User: What is the target, and where does the binder sit on it?

Advisor: The target is a 3'-phosphoadenosine 5'-phosphosulfate sulfotransferase (PAPS reductase)/FAD synthetase from Actinomycetes, or possibly one domain of it. The site spans loops, helices and strands, mixing hydrophobic and charged side chains. All structures and binding effects here are computed rather than measured, and may be mistaken.

User: The target sequence is: MTTTSLKATDTGPALRLLSLGAGVQSTTVLLLACEGEIARFDVALFADTGWEPRVVYTNLDRLASHAERKGIPVRRVSAGNIRADALDPRHRFVSMPLHTLNPDGSRGLARRQCTSEYKIIPLKKAARELLGYPHPRRVPRGVFAEQAIGISIDEFHRAKDSGLRFLRNFFPLLELGFDRARCVDFLAERGFGETVKSACVGCPFHGNAGWRWVRDNDPQGWAEAVEFDRAIRHGYPHATTHGQELRGQYFLHRSCLPLDEVDLDAPTKSRSKKHLRLITSDSADVAADSVEEDGDPDGCSPWSCRSGTPTTSERAA

The starting design, a 63-residue minibinder, is: MSKKERKRRIRFIERTLEMIREEYRKMPKAGKQLPGAKNPKESDELFKKQLKEIRNYLERRFL

Here is the predicted structure of the unmutated complex.
Amino acid sequence: MTTTSLKATDTGPALRLLSLGAGVQSTTVLLLACEGEIARFDVALFADTGWEPRVVYTNLDRLASHAERKGIPVRRVSAGNIRADALDPRHRFVSMPLHTLNPDGSRGLARRQCTSEYKIIPLKKAARELLGYPHPRRVPRGVFAEQAIGISIDEFHRAKDSGLRFLRNFFPLLELGFDRARCVDFLAERGFGETVKSACVGCPFHGNAGWRWVRDNDPQGWAEAVEFDRAIRHGYPHATTHGQELRGQYFLHRSCLPLDEVDLDAPTKSRSKKHLRLITSDSADVAADSVEEDGDPDGCSPWSCRSGTPTTSERAA
Amino acid sequence: MSKKERKRRIRFIERTLEMIREEYRKMPKAGKQLPGAKNPKESDELFKKQLKEIRNYLERRFL
């Protein structure tokens, strides 16, 4: 591993930021900076959706204390509470990518806007404020922050820039050749091995493993998710799919069954093959089974939304 | 930067790119492998493009 700064060119950023989700990859990036393996950040920003698992908030407190002792402040930013806002009829649009079931039995997925609303926007706002140009001030040309995003090499296809002149993404784990397994080992060696996947409690992109984890390890979060699932069943004023009002029902779980009625412990069911797991012509079946069980393995990273997530309106300010 | 240090950094870049190639080889092949690809051939073309972009990124950061 190189001992030089990952910032090999002197581009002259006014700020060096970390987008901290407090999951495995972003925690690894923070600790690398704490140890001097990469250049220090001026601040790590945790964008709080308001509905993270309880252990994430507990671990964040410990992580933040450690980082501050190493000279890297950790700051919490927020655009609101994703759970409360989704149940508030005065909220203008659907942020969560809820599963939909139409009266004719057809299924769909609401647009994913939660990353934009609860992560990208508050991070952009914070970056502008730290640069000295809070909205409505315009950030001058040539003034910018660099923002580290915790994308490991196994997620290389998610390494995307912010699209903003004043906020330039970079990817320390990609630069160092860290995969997720190495991040896990790195954290275990440093007493942060209990770091969990960073994802909202009620994320509709959870696979069955993710939902079991919530049920078994965050009983208050599970109760909240079950209650939320019931409360959103029949929609709210701004729920849309492809710009059309939904006439059916909303669900947190991809099966379009009430969350507490899903058999999360059942083996993943294949359409035509029961136990076959191959990296052959059957890879589509294996991939489908993996998504049902595993969901999104790395949580919800800003600016690195999954395929099918709309390009957000977080453009240059 | 010395010739020795530059060569070492190039080796780091090449190792990282090979790890990315290995990750791509692990992806399921029967459907869309990369987001935005319609079939495996499109996925391979997209991968070659993304790999080139990642190489350019790493070279800018290290060289």
């Amino acid at each position: 591993m190189t001992t030089t700064s990952l910032k090999a060119t002197d581009t002259g950023p006014a700020l060096r930021l970390l987008s901290l989700g407090a999951g495995v990859q972003s925690t690894t990036v923070l600790l690398l900076a704490c140890e001097g393996e990469i250049a220090r950040f001026d601040v790590a920003l945790f964008a709080d959706t308001g509905w993270e698992p309880r252990v994430v908030y507990t671990n964040l407190d410990r992580l933040a204390s450690h980082a501050e002792r190493k000279g890297i402040p950790v700051r919490r930013v927020s655009a609101g509470n994703i759970r409360a806002d989704a149940l508030d009829p005065r909220h203008r649009f659907v942020s969560m990518p809820l599963h939909t079931l139409n009266p004719d039995g057809s299924r769909g997925l609401a647009r994913r806007q939660c990353t934009s609303e609860y992560k990208i926007i508050p991070l952009k706002k914070a970056a502008r404020e730290l640069l000295g140009y809070p909205h409505p001030r315009r950030v001058p040309r040539g003034v910018f922050a660099e923002q580290a995003i915790g994308i490991s090499i196994d997620e290389f296809h998610r390494a995307k820039d912010s699209g903003l002149r004043f906020l330039r993404n970079f990817f320390p784990l990609l630069e160092l050749g860290f995969d997720r397994a190495r991040c896990v080992d790195f954290l275990a060696e440093r007493g942060f091995g209990e770091t969990v996947k960073s994802a909202c409690v009620g994320c509709p992109f959870h696979g069955n493993a993710g939902w079991r984890w919530v049920r078994d390890n965050d009983p208050q979060g599970w109760a909240e998710a079950v209650e939320f699932d019931r409360a959103i069943r029949h929609g709210y004023p701004h729920a849309t799919t492809h710009g059309q009002e939904l006439r059916g029902q909303y669900f947190l779980h991809r099966s379009c069954l009430p969350l507490d009625e899903v058999d999360l412990d059942a083996p993943t069911k294949s359409r035509s093959k029961k136990h076959l797991r191959l990296i052959t012509s059957d890879s589509a079946d294996v991939a489908a089974d993996s998504v049902e069980e595993d969901g999104d393995p790395d949580g919800c990273s800003p600016w690195s939304c999954r395929s099918g997530t709309p390009t957000t309106s977080e453009r240059a300010a | 930067m010395s010739k020795k240090e530059r060569k070492r950094r190039i080796r780091f870049i090449e190792r990282t790119l090979e790890m990315i190639r290995e990750e791509y080889r692990k992806m399921p092949k029967a459907g869309k492998q990369l987001p935005g690809a319609k079939n495996p051939k499109e996925s391979d073309e997209l991968f070659k493009k993304q790999l080139k972009e990642i190489r350019n990124y790493l070279e800018r950061r290290f060289l």

What does the binder swap G31W do?

Advisor: G31, in the loop between the binder's two helices, has no steady contact with the target. Predicted affinity is about the same with tryptophan, so the starting design stays. The pose shifts, but the ring only grazes target S290, probably burying too little surface to matter.

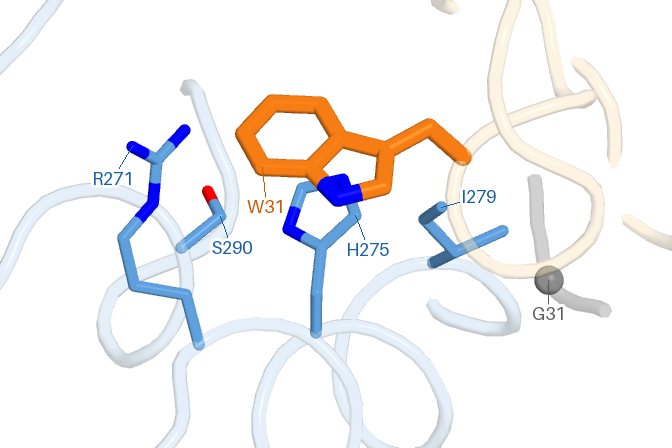
G31W is shown near target R271, H275, I279 and S290, with the old side chain gray, the new one orange and target residues blue. Dashes in these pictures mark polar contacts in a single prediction; the description keeps to bonds found in a majority of the models.

User: What about I20R?

Advisor: Binder I20, in the first helix, rests against target F156. The swap makes predicted affinity far lower and is dropped. Arginine forms a salt bridge with target D179 in a different pose, which apparently cannot make up for the lost hydrophobic packing.

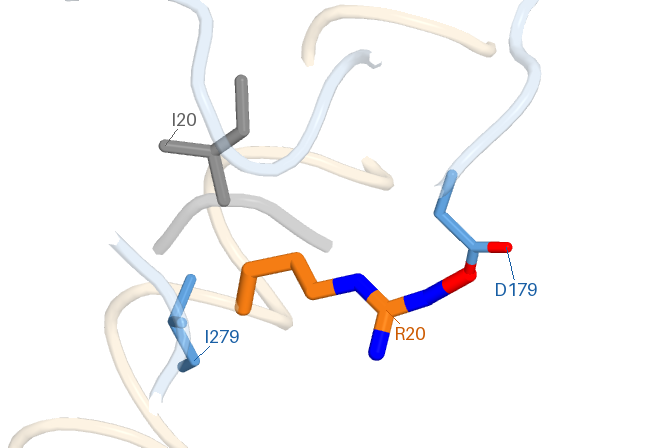
I20R is shown with target D179 and I279.

User: And R61W?

Advisor: R61, in the binder's second helix, forms salt bridges with target E146 and E175 and lies against F170. Predicted affinity is far lower, so arginine stays. The binder sits differently, with tryptophan against target E146, R168 and F170. The neutral ring cannot form salt bridges, a likely reason for the drop.

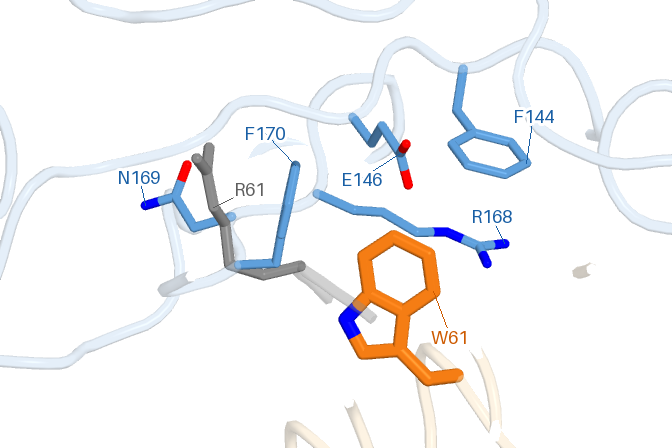
R61W is shown with target F144, E146, R168, N169 and F170.

User: How does R9T fare?

Advisor: R9, in the binder's first helix, makes no consistent target contact. This trial gives far lower predicted affinity and is set aside. Threonine brushes target E175, and the helix rearranges its contacts: binder M19 leaves target I153, and binder Y24 leaves target F156. The contacts at position 9 itself do not explain the loss.

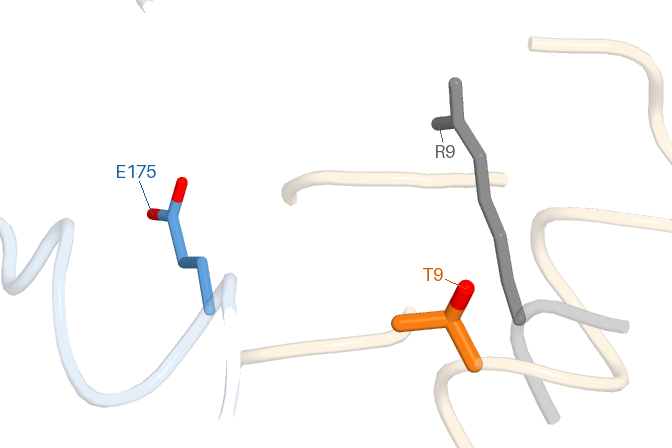
R9T is shown with target E175.

User: What happens with E23K?

Advisor: Binder E23, in the first helix, touches target D154 and F156 and sits near the like-charged D179. Predicted affinity hardly changes, so glutamate remains. Lysine meets target I153 and forms salt bridges with D154 and D179. The cost of taking these charges out of water, or the lost F156 contact, may offset the pairing.

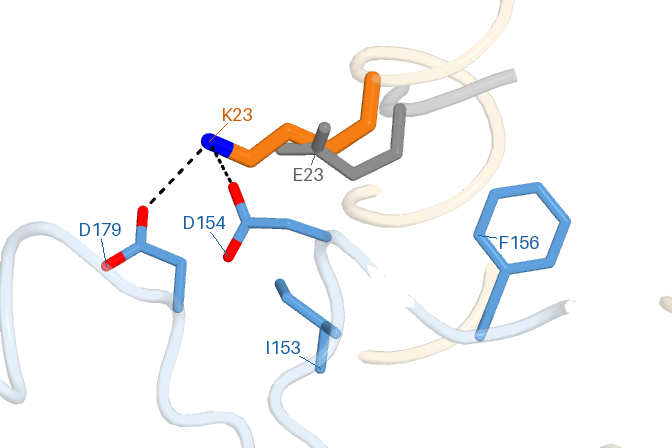
E23K is shown with target I153, D154, F156 and D179.

User: What does R61E do?

Advisor: It reverses the charge of the binder arginine that pairs with target E146 and E175. Predicted affinity comes out far lower, and the swap is rejected. No reliable pose emerges, so the new contacts are unknown, though repulsion from those glutamates is a plausible cause.

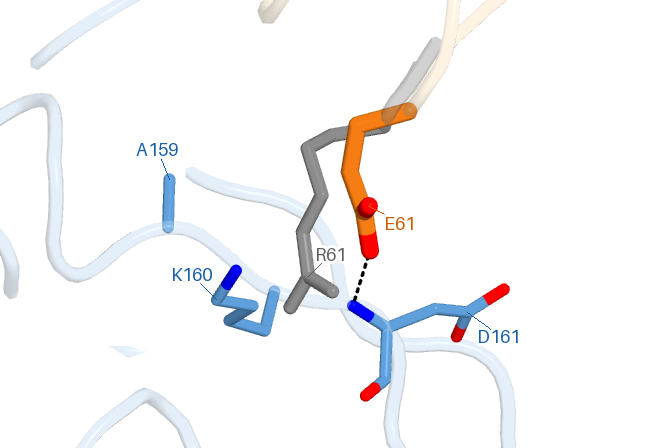
R61E is shown with target A159, K160 and D161.

User: And R61L?

Advisor: Leucine replaces the same arginine, with its salt bridges and its contact with target F170. Predicted affinity is lower, leaving the start as the best design so far. In a changed pose, leucine only skims target E175. Aromatic, acidic and aliphatic replacements all fall short, suggesting that this spot needs a long, positively charged side chain.

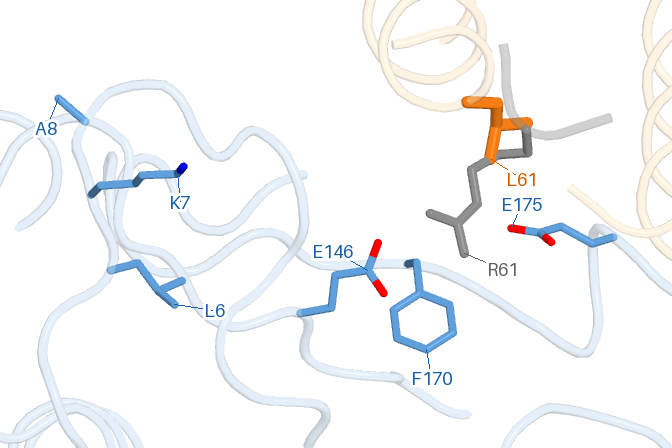
R61L is shown with target L6, K7, A8, E146, F170 and E175.

User: What about A30F?

Advisor: A30, in the binder's loop, lies against target S283 and A284. The swap leaves predicted affinity essentially unchanged and is not kept. Phenylalanine touches target A284. Elsewhere, binder I20 gains contact with target I153 while binder F62 loses target L6, perhaps an even trade.

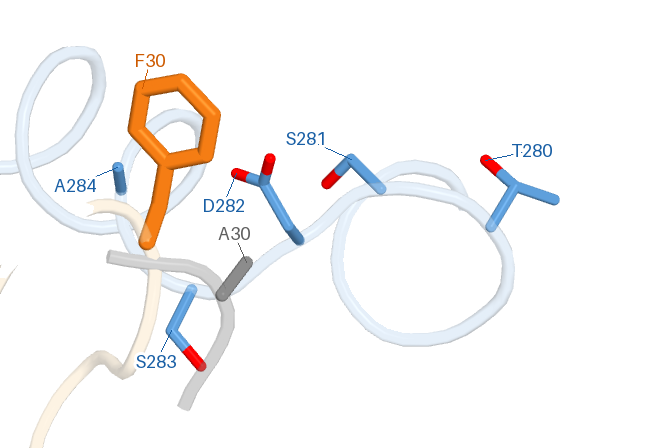
A30F is shown with target T280, S281, D282, S283 and A284.

User: How does T16I fare?

Advisor: T16, in the binder's first helix, makes only glancing contact with target I153, L174 and G177. Predicted affinity is higher with isoleucine, and this becomes the best design so far. The pose shifts, I16 settles against target E175, and binder E23 reaches target I153. Isoleucine is larger and more hydrophobic, so it probably fits better against the carbon portion of E175, and it may also steady the helix.

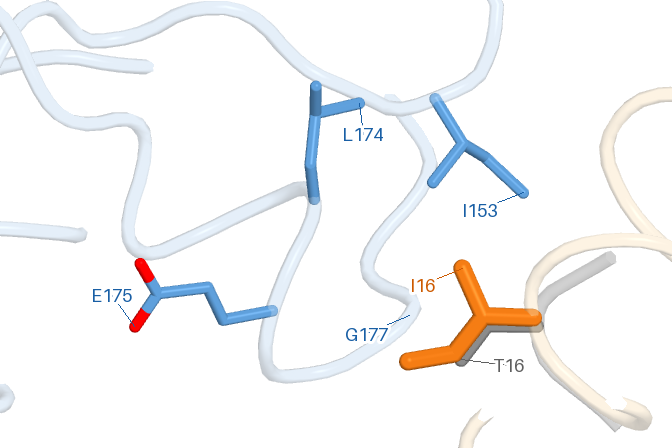
T16I is shown with target I153, L174, E175 and G177.

User: With T16I in place, what does F62Y do?

Advisor: In this design, binder F62, at the end of the second helix, rests on target E175. The trial yields higher predicted affinity, making T16I/F62Y the best design so far. Tyrosine keeps that contact, hydrogen-bonds to E175 and lies against target L6 and K7. Its hydroxyl likely supplies a partner for the carboxylate while the ring preserves packing. Other changes may contribute: binder I20 gains target L174, and binder Q50 hydrogen-bonds to the backbone of target F156, although binder Y57 and R61 lose their packing against E175.

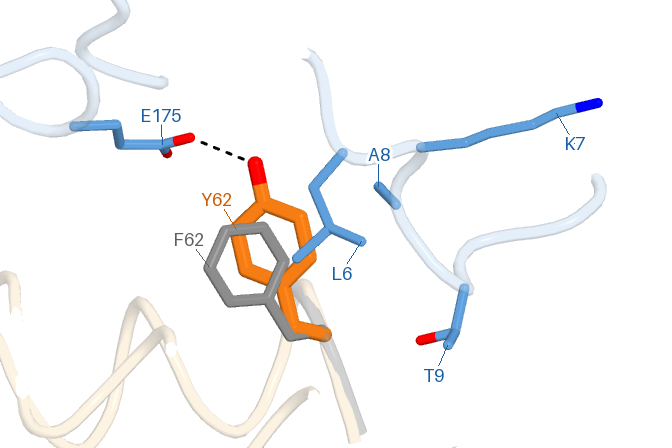
F62Y is shown with target L6, K7, A8, T9 and E175.

User: What happens with R8T on that design?

Advisor: Binder R8, early in the first helix, only grazes target L6. Predicted affinity holds about level, so R8 stays. Threonine touches L6 just as lightly, which suggests a peripheral position.

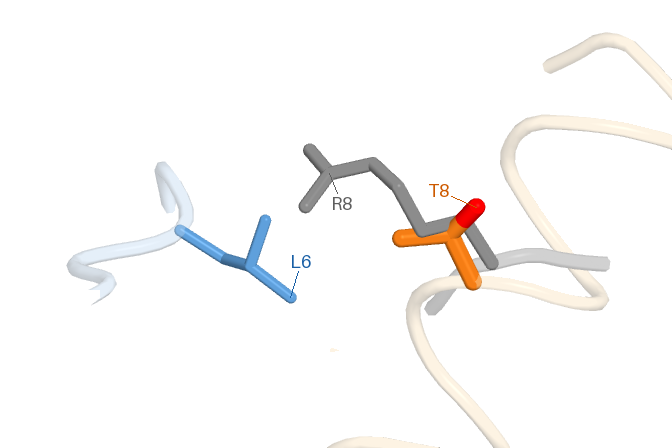
R8T is shown with target L6.

User: And I20L?

Advisor: Binder I20 now nestles among target I153, F156 and L174. There is little difference in predicted affinity, and isoleucine is retained. Leucine reaches the same residues. Together with I20R, this suggests that hydrophobic character matters more here than exact branching.

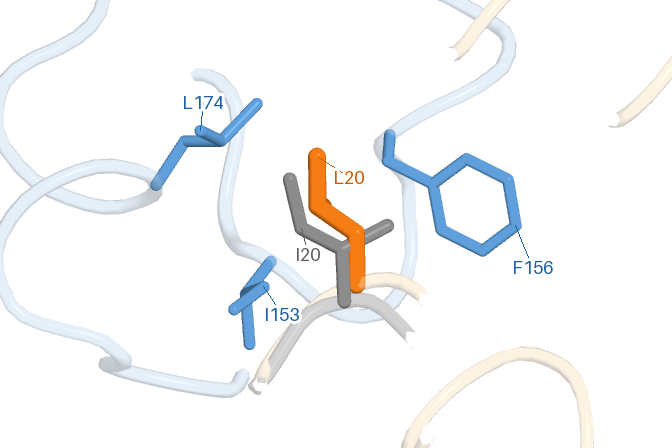
I20L is shown with target I153, F156 and L174.

User: What does R60D do?

Advisor: Binder R60, in the second helix, lies against target R168, putting positive charges close together. Predicted affinity is about the same, so the swap is not carried forward. The pose shifts, and aspartate brushes target K7 without pairing with R168. Any relief from repulsion may be balanced by lost packing.

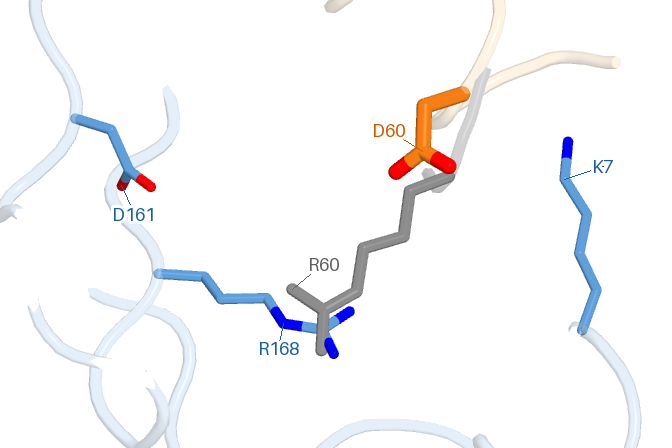
R60D is shown with target K7, D161 and R168.

User: What about R60Y?

Advisor: Tyrosine replaces that same binder arginine beside target R168. Again predicted affinity barely moves, and R60 stays. In a shifted pose, the ring makes only faint contact with target S5 and D10. Basic, acidic and aromatic residues fare alike, so this position seems to contribute little.

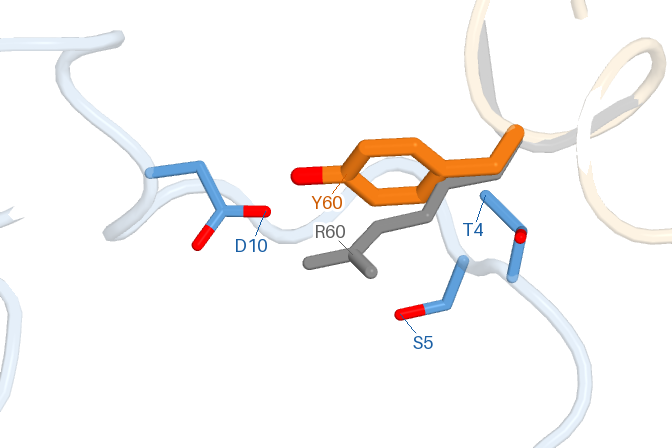
R60Y is shown with target T4, S5 and D10.

User: Which design is best overall?

Advisor: It is T16I/F62Y, with far higher predicted affinity than the start and a confidently modelled interface. Its sequence is: MSKKERKRRIRFIERILEMIREEYRKMPKAGKQLPGAKNPKESDELFKKQLKEIRNYLERRYL

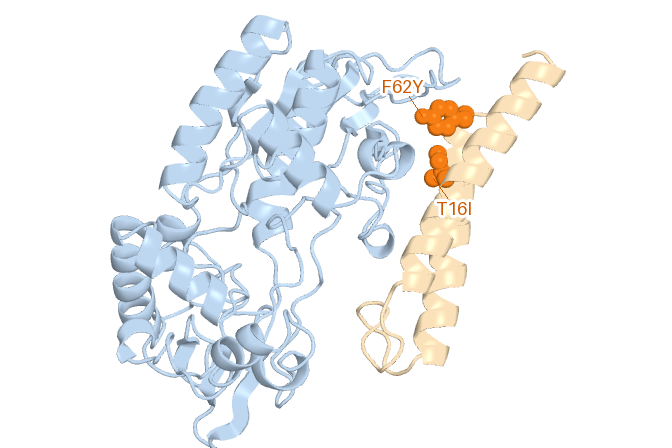
The whole final complex is shown with the target pale blue, the binder pale orange and the T16I/F62Y side chains as orange spheres.

User: What does this target want from a binder?

Advisor: The predictions favor hydrophobic cover over target I153, F156 and L174. Isoleucine or leucine suits binder position 20, while binder Y24, L34, F47 and I54 also surround F156, though no trial tests them.

Around target E175, they favor packing combined with polar partners: isoleucine at binder position 16, tyrosine at 62, and arginine at 61, which also bridges to target E146. Binder Y57, also untested, adds hydrogen bonds to E175 and the backbone of target F171. Binder R9 is worth keeping too. It hydrogen-bonds to the backbone of target K7 in the final model, although its importance in the starting design is unexplained.

The predictions argue against putting arginine at binder position 20, removing the positive charge at 61, or placing threonine at 9. Bulky rings at 30 and 31 and the charge changes tried at 8, 23 and 60 bring no clear gain in predicted affinity.